# A nanobody against a Meiothermus DUF1320 domain-containing protein

The binder covers a mostly helical surface of the DUF1320 domain-containing protein from Meiothermus. Aromatic and aliphatic side chains lie among charged ones there, with a loop alongside.

Target sequence: MPYLDTAELKTRKREEAMRYALDPEASTWTTLVEARAQAALQDAADIIDSFVGQRYTLPLPPVRALKRVNADIAFYLILARRGFQEGTADDVVVRDYEEALKWLRLVAEGKAQIPADDGAPIPPGEAAGGVVSAEAKPEIKAAPRVFGRDKLKNW

Starting nanobody (VHH): QVQLQESGGGLVQPGGSLRLSCAASGSPSRVSLMGWYRQDPGKGRELVALIDSEDFPGYAGSVKGRFTISRDNAKNTVYLEMSSLKPEDTAVYYCNALFLLSDGRFKDFWGQGTQVTVSS

Co-folded model of the target and the binder:
């Protein structure tokens, strides 16, 4: 169900920071730490799906864009167990989370598309309803920009 | 210090409607994400709906089109309008919120739960 597993999460985010937040008493990545990390990945994936499922048919493939936001949201949820200190490196974690949510809202609104790994946009599902916004954002179509627009596939 | 209080649960027949409320008390600075989770006995907790700091909603696929989440920011209250209820919606519904507190900490808060039972 998550877009990435804990092994890949550990390659993207600092393992020791997560281990401590998940269990301050653990000196290694124990079974308890692993279970809690998996739960955070699942919770983050559920948040992702609650936004993108408004335009896309689930399940979606684990493309790089979805893996990135799954990791950013999961890391935020993990570190929230210890809390965040404003004005420290924690600010990056909070910012990445907020930017992930912003992107998910744009996807749900039809203002951004999820790129496949080759850069081409994944087609939305029929029930997505398209652009409900008044702009009907024509640029979403051929238009707006040329570098792949949407792309993703190199827009 | 922040507490969440759910209300509005109850017994309803299939096809019926309920409105759940979750009121936050205390002095939260800003909410990042509020929402509803549900849990059947012996099962894991399931996300139902959420609403973010821009009042944008998200829904689990099982409730999309039947449930509507909204928020009254002036009162720090989140609502879940449930319609076309099914026996599968029977669960304890928990309100959840991630608040940014005035001292810069995010804190996760949960309500005590309210029972929703859909049965003929």
């Amino acid at each position: 169900m998550p877009y990435l597993d804990t092994a890949e999460l550990k390659t993207r985010k600092r393992e020791e920071a997560m281990r401590y937040a998940l269990d301050p008493e653990a000196s290694t990545w124990t079974t308890l730490v692993e279970a809690r990390a998996q739960a955070a990945l699942q919770d983050a994936a559920d948040i992702i799906d609650s936004f993108v499922g408004q335009r896309y048919t689930l399940p979606l493939p684990p493309v790089r864009a979805l893996k990135r936001v799954n990791a950013d949201i999961a890391f935020y949820l993990i570190l929230a167990r210890r809390g965040f200190q404003e004005g420290t490196a924690d600010d990056v974690v909070v910012r990445d989370y907020e930017e992930a949510l912003k992107w998910l809202r744009l996807v749900a609104e039809g203002k951004a598309q999820i790129p496949a790994d080759d850069g081409a946009p994944i087609p939305p599902g029929e029930a997505a309803g398209g652009v409900v916004s008044a702009e009907a954002k024509p640029e979403i179509k051929a238009a707006p920009r040329v570098f792949g627009r949407d792309k993703l596939k190199n827009w | 210090q922040v507490q969440l209080q759910e209300s509005g649960g109850g017994l309803v027949q299939p096809g019926g409607s309920l409105r759940l409320s979750c009121a936050a008390s205390g002095s939260p600075s800003r909410v990042s994400l509020m929402g509803w989770y549900r849990q059947d006995p012996g099962k894991g907790r399931e996300l139902v709906a959420l609403i973010d700091s821009e009042d944008f909603p998200g829904y689990a696929g099982s409730v999309k089109g039947r449930f509507t989440i909204s928020r009254d920011n002036a009162k720090n209250t989140v609502y879940l309008e449930m319609s076309s209820l099914k026996p599968e919606d029977t669960a304890v519904y928990y309100c959840n919120a991630l608040f940014l507190l005035s001292d810069g900490r995010f804190k996760d808060f949960w309500g005590q739960g309210t029972q929703v039972t859909v049965s003929s």

Numbering is sequential along each chain and follows no antibody scheme. All structures and binding effects are computed rather than measured, and may be mistaken. Each step mutates the parent, meaning the best binder so far.

## 1. Pro57Gln

The Pro57Gln variant is predicted to bind more weakly than the parent. In CDR2, Pro57 hydrogen-bonds through its backbone to target Gln54. The variant cannot be placed reliably, perhaps because proline's ring helps hold that backbone in shape.

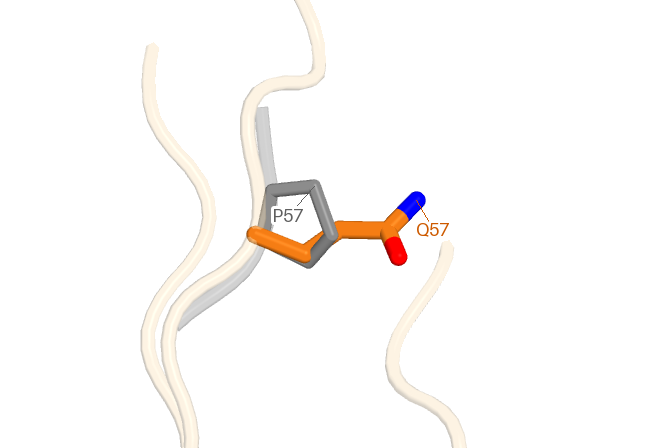
Pro57Gln on the parent's pose, old side chain gray and new orange; target residues, blue in close-ups, are too distant to appear here. In every panel, a dashed line is a polar contact in that particular model; a bond that most other predictions lack is treated as absent in the text.

## 2. Pro57Thr

If Pro57Thr is engineered into this binder, the target is predicted to find it a looser partner. No dependable model shows whether the bond to target Gln54 survives. Both polar replacements fall short, consistent with a role for proline's rigidity.

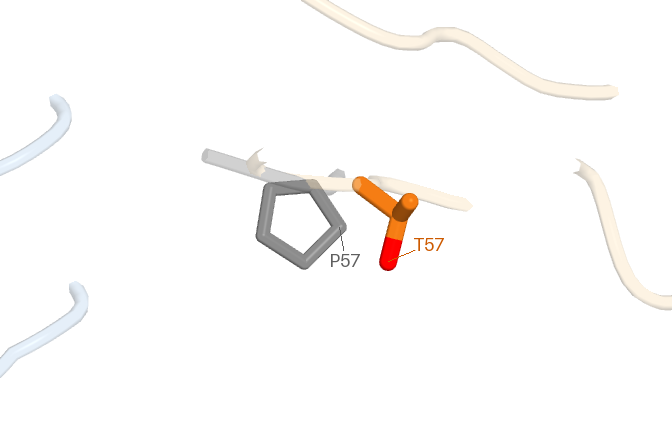
Pro57Thr, with no target residue near enough to draw.

## 3. Asp52Arg

Asp52Arg versus the parent: the variant binds more weakly in the prediction. CDR2's Asp52 forms a salt bridge with target Arg105. The new arrangement is uncertain, but reversing the charge probably turns attraction into repulsion.

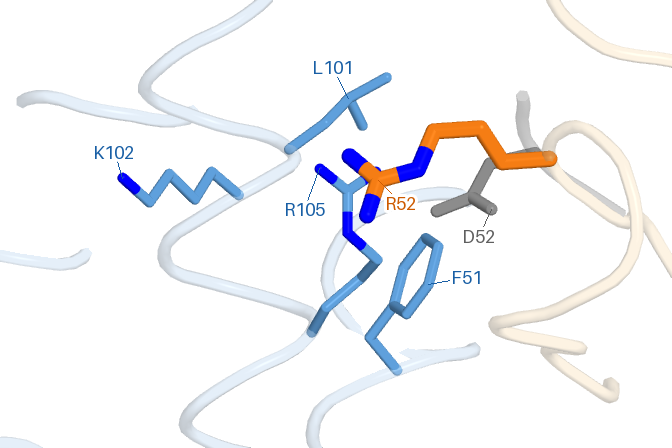
Asp52Arg on the parent's pose, with target Phe51, Leu101, Lys102 and Arg105.

## 4. Phe56Ile

For Phe56Ile, predicted affinity declines. Phe56 in CDR2 rests against target Phe51, Arg105, Ala108 and Glu109. Isoleucine's placement is unresolved; although hydrophobic, it probably cannot span this patch as a flat ring does.

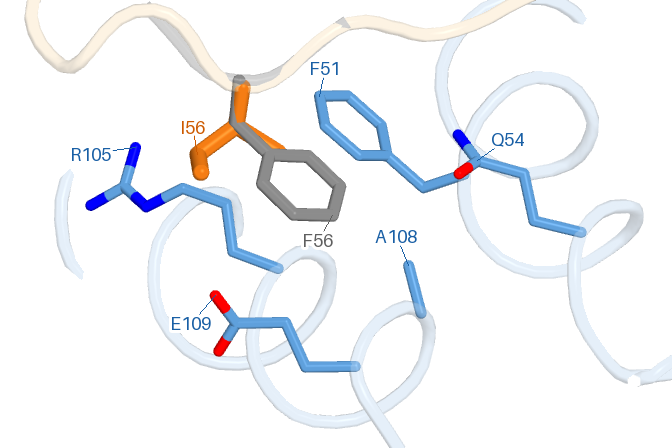
Phe56Ile on the parent's pose, with target Phe51, Arg105, Ala108 and Glu109.

## 5. Leu33Trp, Asp52Trp, Phe56Leu

The Leu33Trp, Asp52Trp and Phe56Leu variant is expected to bind far more weakly than the parent. CDR1's Leu33 originally contacts target Ile47. Added bulk, the lost acid and the smaller residue at 56 could each contribute, and no trustworthy structure emerges.

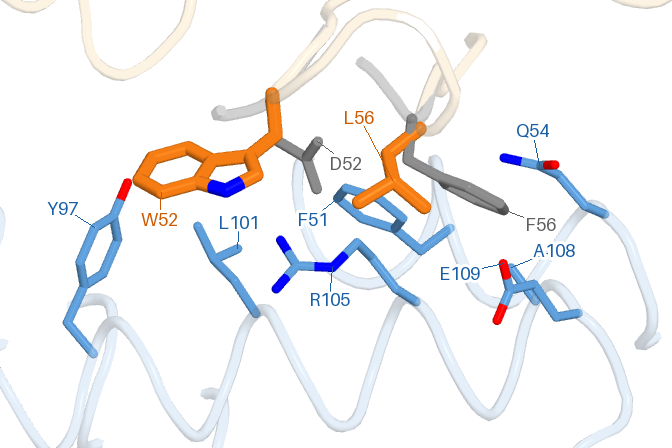
Phe56Leu and Asp52Trp on the parent's pose, near target Phe51, Leu101 and Arg105.

## 6. Phe56Gln

With Phe56Gln, the target is expected to find the binder a much looser partner. The variant has no clear placement. Polar glutamine fares worse than isoleucine, suggesting that the patch around target Phe51 and Ala108 needs hydrophobic cover.

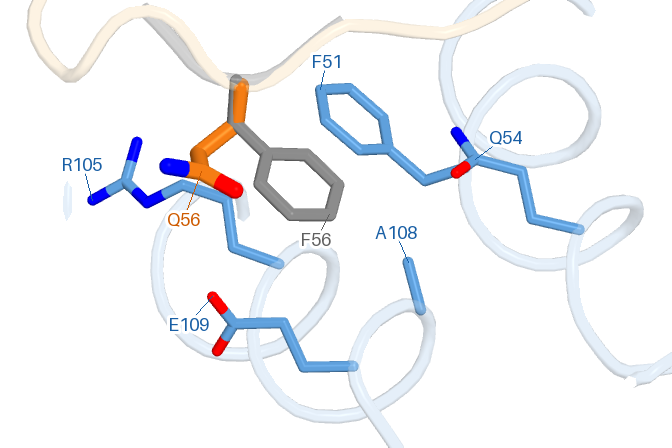
Phe56Gln on the parent's pose, near target Phe51, Arg105 and Ala108.

## 7. Leu50Gly

Leu50Gly against the parent: computed binding is far weaker. CDR2's Leu50 nestles against target Ile47 and Phe51. The new geometry is undetermined, but removing the side chain likely leaves a cavity and loosens the backbone.

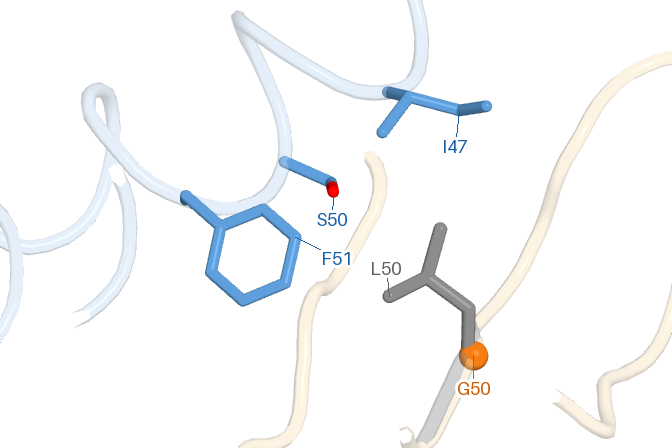
Leu50Gly on the parent's pose, with target Ile47, Ser50 and Phe51.

## 8. Ser32Met, Leu33Gln, Asp52Asn

For Ser32Met with Leu33Gln and Asp52Asn, predicted affinity falls steeply. No reliable complex results. The mutations remove the CDR1 serine that hydrogen-bonds to target Tyr97, put a polar group where leucine meets target Ile47, and neutralize the partner of target Arg105. Their costs cannot be separated.

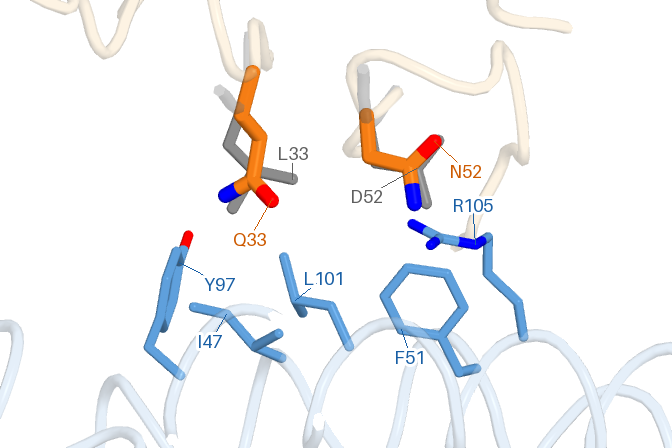
Leu33Gln and Asp52Asn on the parent's pose, near target Ile47, Phe51 and Arg105.

## 9. Ser32Ile

The Ser32Ile variant is predicted to bind less well than the parent. Its contacts are uncertain, but isoleucine has no hydroxyl, so in this background the hydrogen bond to target Tyr97 may be lost without compensation.

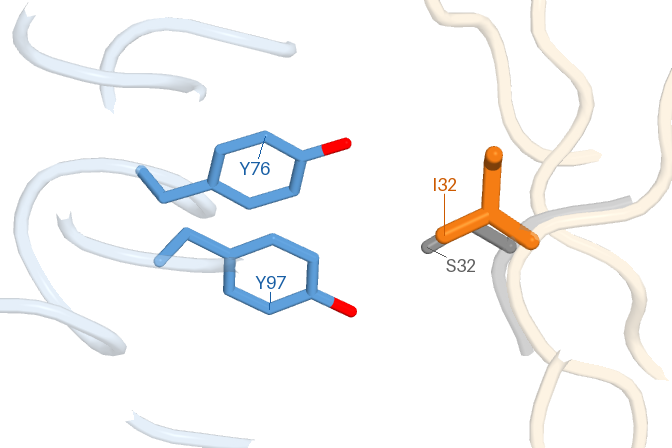
Ser32Ile on the parent's pose, with target Tyr76 and Tyr97.

## 10. Arg30His

If Arg30His is introduced in CDR1, the target is predicted to find an essentially unchanged partner. The salt bridge to target Glu98 disappears, histidine makes no lasting contact, and the binder shifts. That bridge seems dispensable, but the starting design remains the parent.

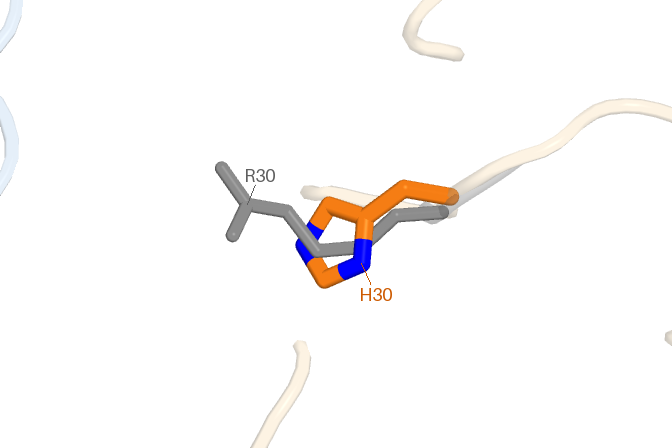
Arg30His with the parent laid onto the new pose and no target residue within drawing range.

## 11. Phe106Val

So, Phe106Val versus the parent: the variant is modelled to bind much tighter. In CDR3, Phe106 lies against target Tyr76, Phe84 and Val94; valine keeps the aromatic neighbours and exchanges Val94 for Ala80. A compact hydrophobic group may fit more easily beside these rings. This variant becomes the parent.

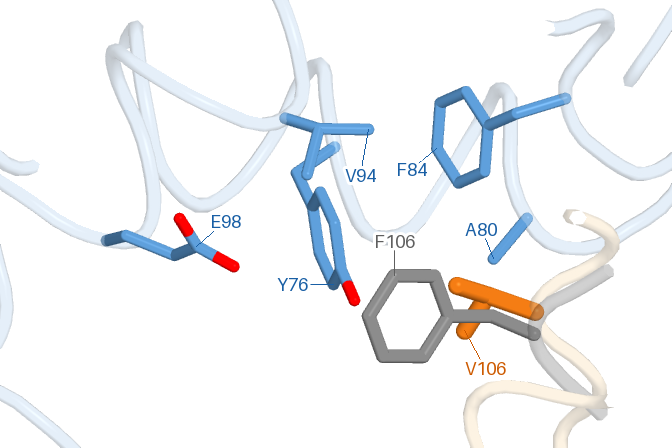
Phe106Val among target Tyr76, Ala80, Phe84 and Val94.

## 12. Ser32Ile, Leu98Asn, Asp108Glu

For Ser32Ile with Leu98Asn and Asp108Glu, computed affinity declines. Ile32 leans on target Tyr97 in place of the hydrogen bond. In CDR3, position 98 trades a glancing contact with target Leu77 for one with Tyr76, while 108 stays unengaged.

The binder shifts, losing Leu33's contact with target Ile47, Leu50's with target Phe51, and framework Lys64's hydrogen bond to the target's Gly53 backbone. These losses may explain the decline, and the parent stands.

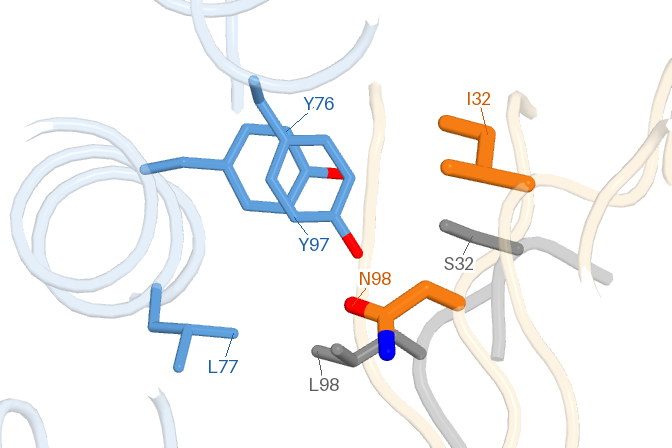
Ser32Ile and Leu98Asn with target Tyr76, Leu77 and Tyr97.

## 13. Leu33Arg, Phe56Trp, Pro57Ile

The Leu33Arg, Phe56Trp and Pro57Ile variant is expected to show far weaker binding than the parent. Its orientation is unsettled. A charge near target Ile47, a larger ring beside target Phe51 and the loss of proline are all plausible causes.

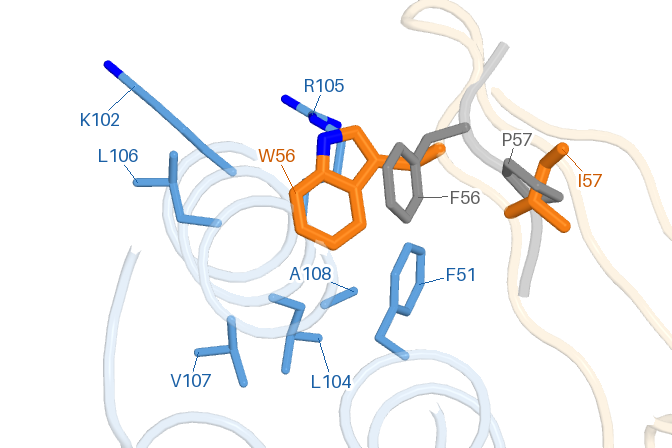
Phe56Trp and Pro57Ile on the parent's pose, near target Phe51, Arg105 and Ala108.

## 14. Asp52Glu

Given Asp52Glu, the binder is predicted to be a much looser partner. No credible arrangement is found, although the charge is preserved. Glutamate is one methylene longer, so pairing with target Arg105 probably depends on reach and fit as well as charge.

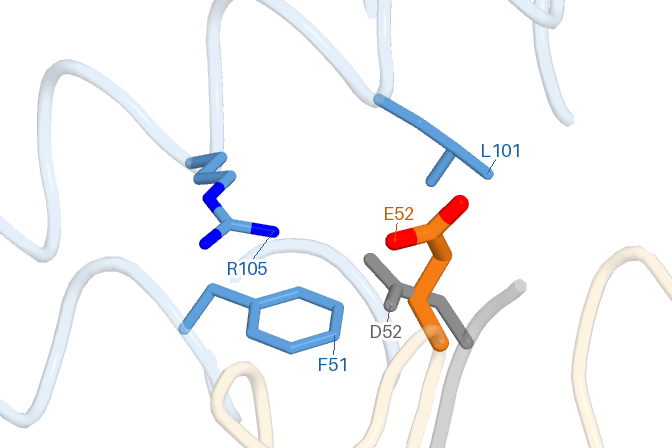
Asp52Glu with target Phe51, Leu101 and Arg105.

## 15. Arg30Pro, Leu50Trp, Phe56Gly

Arg30Pro, Leu50Trp and Phe56Gly versus the parent: expected binding is far weaker. The contacts cannot be assigned. Proline may distort CDR1, tryptophan may crowd target Ile47 and Phe51, and glycine removes the ring that covers target Ala108.

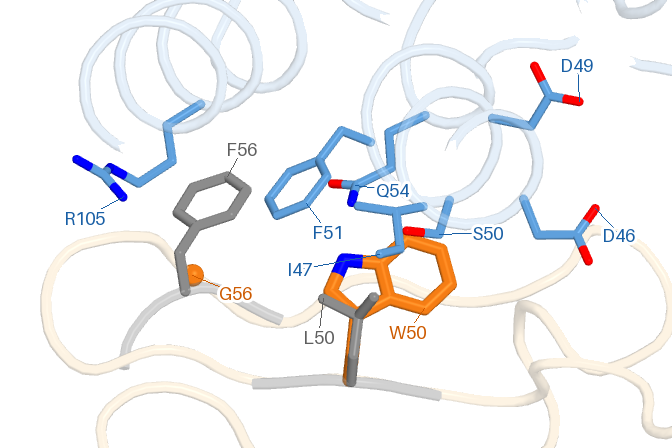
Leu50Trp and Phe56Gly on the parent's pose, near target Ile47, Phe51 and Arg105.

## 16. Ser32Ile, Leu98Asn, Leu100His

For Ser32Ile with Leu98Asn and Leu100His, predicted affinity improves greatly. Ile32 sits against target Tyr97 and Glu98, and Asn98 now hydrogen-bonds to that tyrosine, perhaps replacing serine's bond. In CDR3, where Leu100 has no stable contact, His100 touches and hydrogen-bonds to target Glu98.

The binder repositions: Leu33 moves from target Ile47 to Leu101, and Val106 reaches target Val94. The contrast with step 12 points toward His100, although position 108 also differs. All three mutations are carried forward.

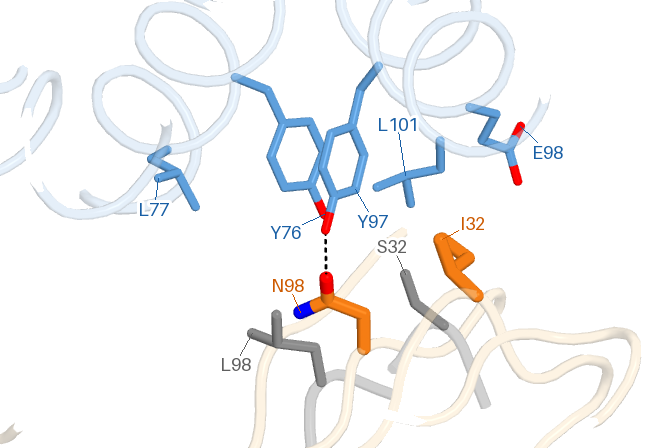
Ser32Ile and Leu98Asn near target Tyr76, Tyr97, Glu98 and Leu101.

## 17. Asp103Ser

The Asp103Ser variant is predicted to bind on par with the parent. Either residue at this CDR3 position only grazes target Glu86, so removing the charge probably relieves little repulsion. Asp103 stays.

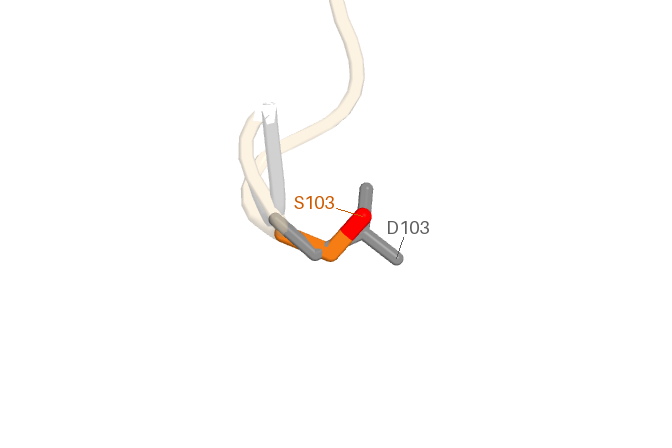
Asp103Ser, with no target residue close enough to show.

## 18. Asp108Glu

If Asp108Glu is engineered into this parent, the target is predicted to find it a tighter partner. Aspartate has no persistent contact, whereas the longer glutamate brushes target Leu77 and Ala80.

So light a touch hardly explains the gain, which may arise elsewhere in CDR3. Gly104 and Val106 gain backbone-to-backbone hydrogen bonds with target Glu86 and Phe84, respectively, and Asn98 switches its hydrogen bond from target Tyr97 to Tyr76. The mutation is kept.

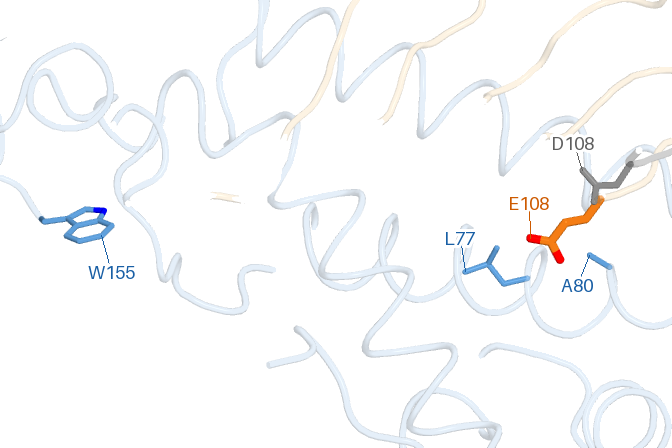
Asp108Glu with target Leu77, Ala80 and Trp155.

## The resulting design

The best design comes from step 18 and carries Ser32Ile, Leu98Asn, Leu100His, Phe106Val and Asp108Glu. It is predicted to bind far better than the start, with a confidently modelled interface.

Final sequence: QVQLQESGGGLVQPGGSLRLSCAASGSPSRVILMGWYRQDPGKGRELVALIDSEDFPGYAGSVKGRFTISRDNAKNTVYLEMSSLKPEDTAVYYCNANFHLSDGRVKEFWGQGTQVTVSS

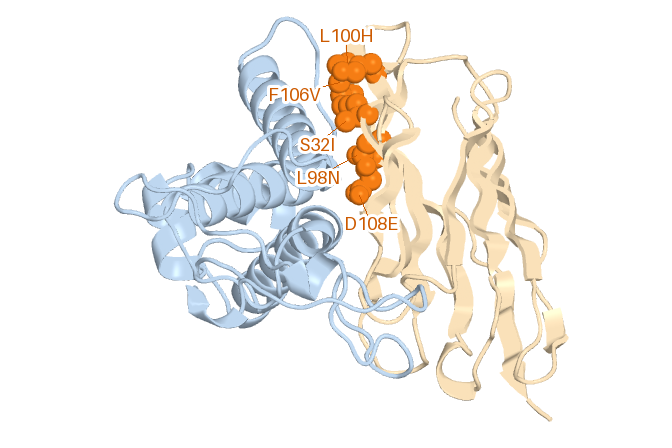
The final complex, target pale blue and binder pale orange, with side chains that differ from the start as orange spheres.

## What this target wants

The predictions favor preserving CDR2: hydrophobic Leu50 against target Ile47 and Phe51, short acidic Asp52 opposite target Arg105, aromatic Phe56 over the patch around target Ala108, and proline at 57. Every variant that alters these positions fares worse, even with a conservative substitution.

In CDR3, they favor compact, hydrophobic Val106 against target Tyr76, Phe84 and Val94, with hydrogen-bonding Asn98 and His100 facing target Tyr76 and Glu98. His100 is the only difference between the final design and the step 12 variant, which supports its value in that background. Glu108 helps once the other retained mutations are present, possibly by settling the backbone against the target's loop.

In CDR1, histidine can replace Arg30, while Ile32 is unfavorable alone and is retained only in combination, so it is best judged with its neighbours. Above all, the predictions favor avoiding a reversed charge or longer acid at binder position 52, a smaller or polar residue at 56, glycine at 50, and the loss of Pro57.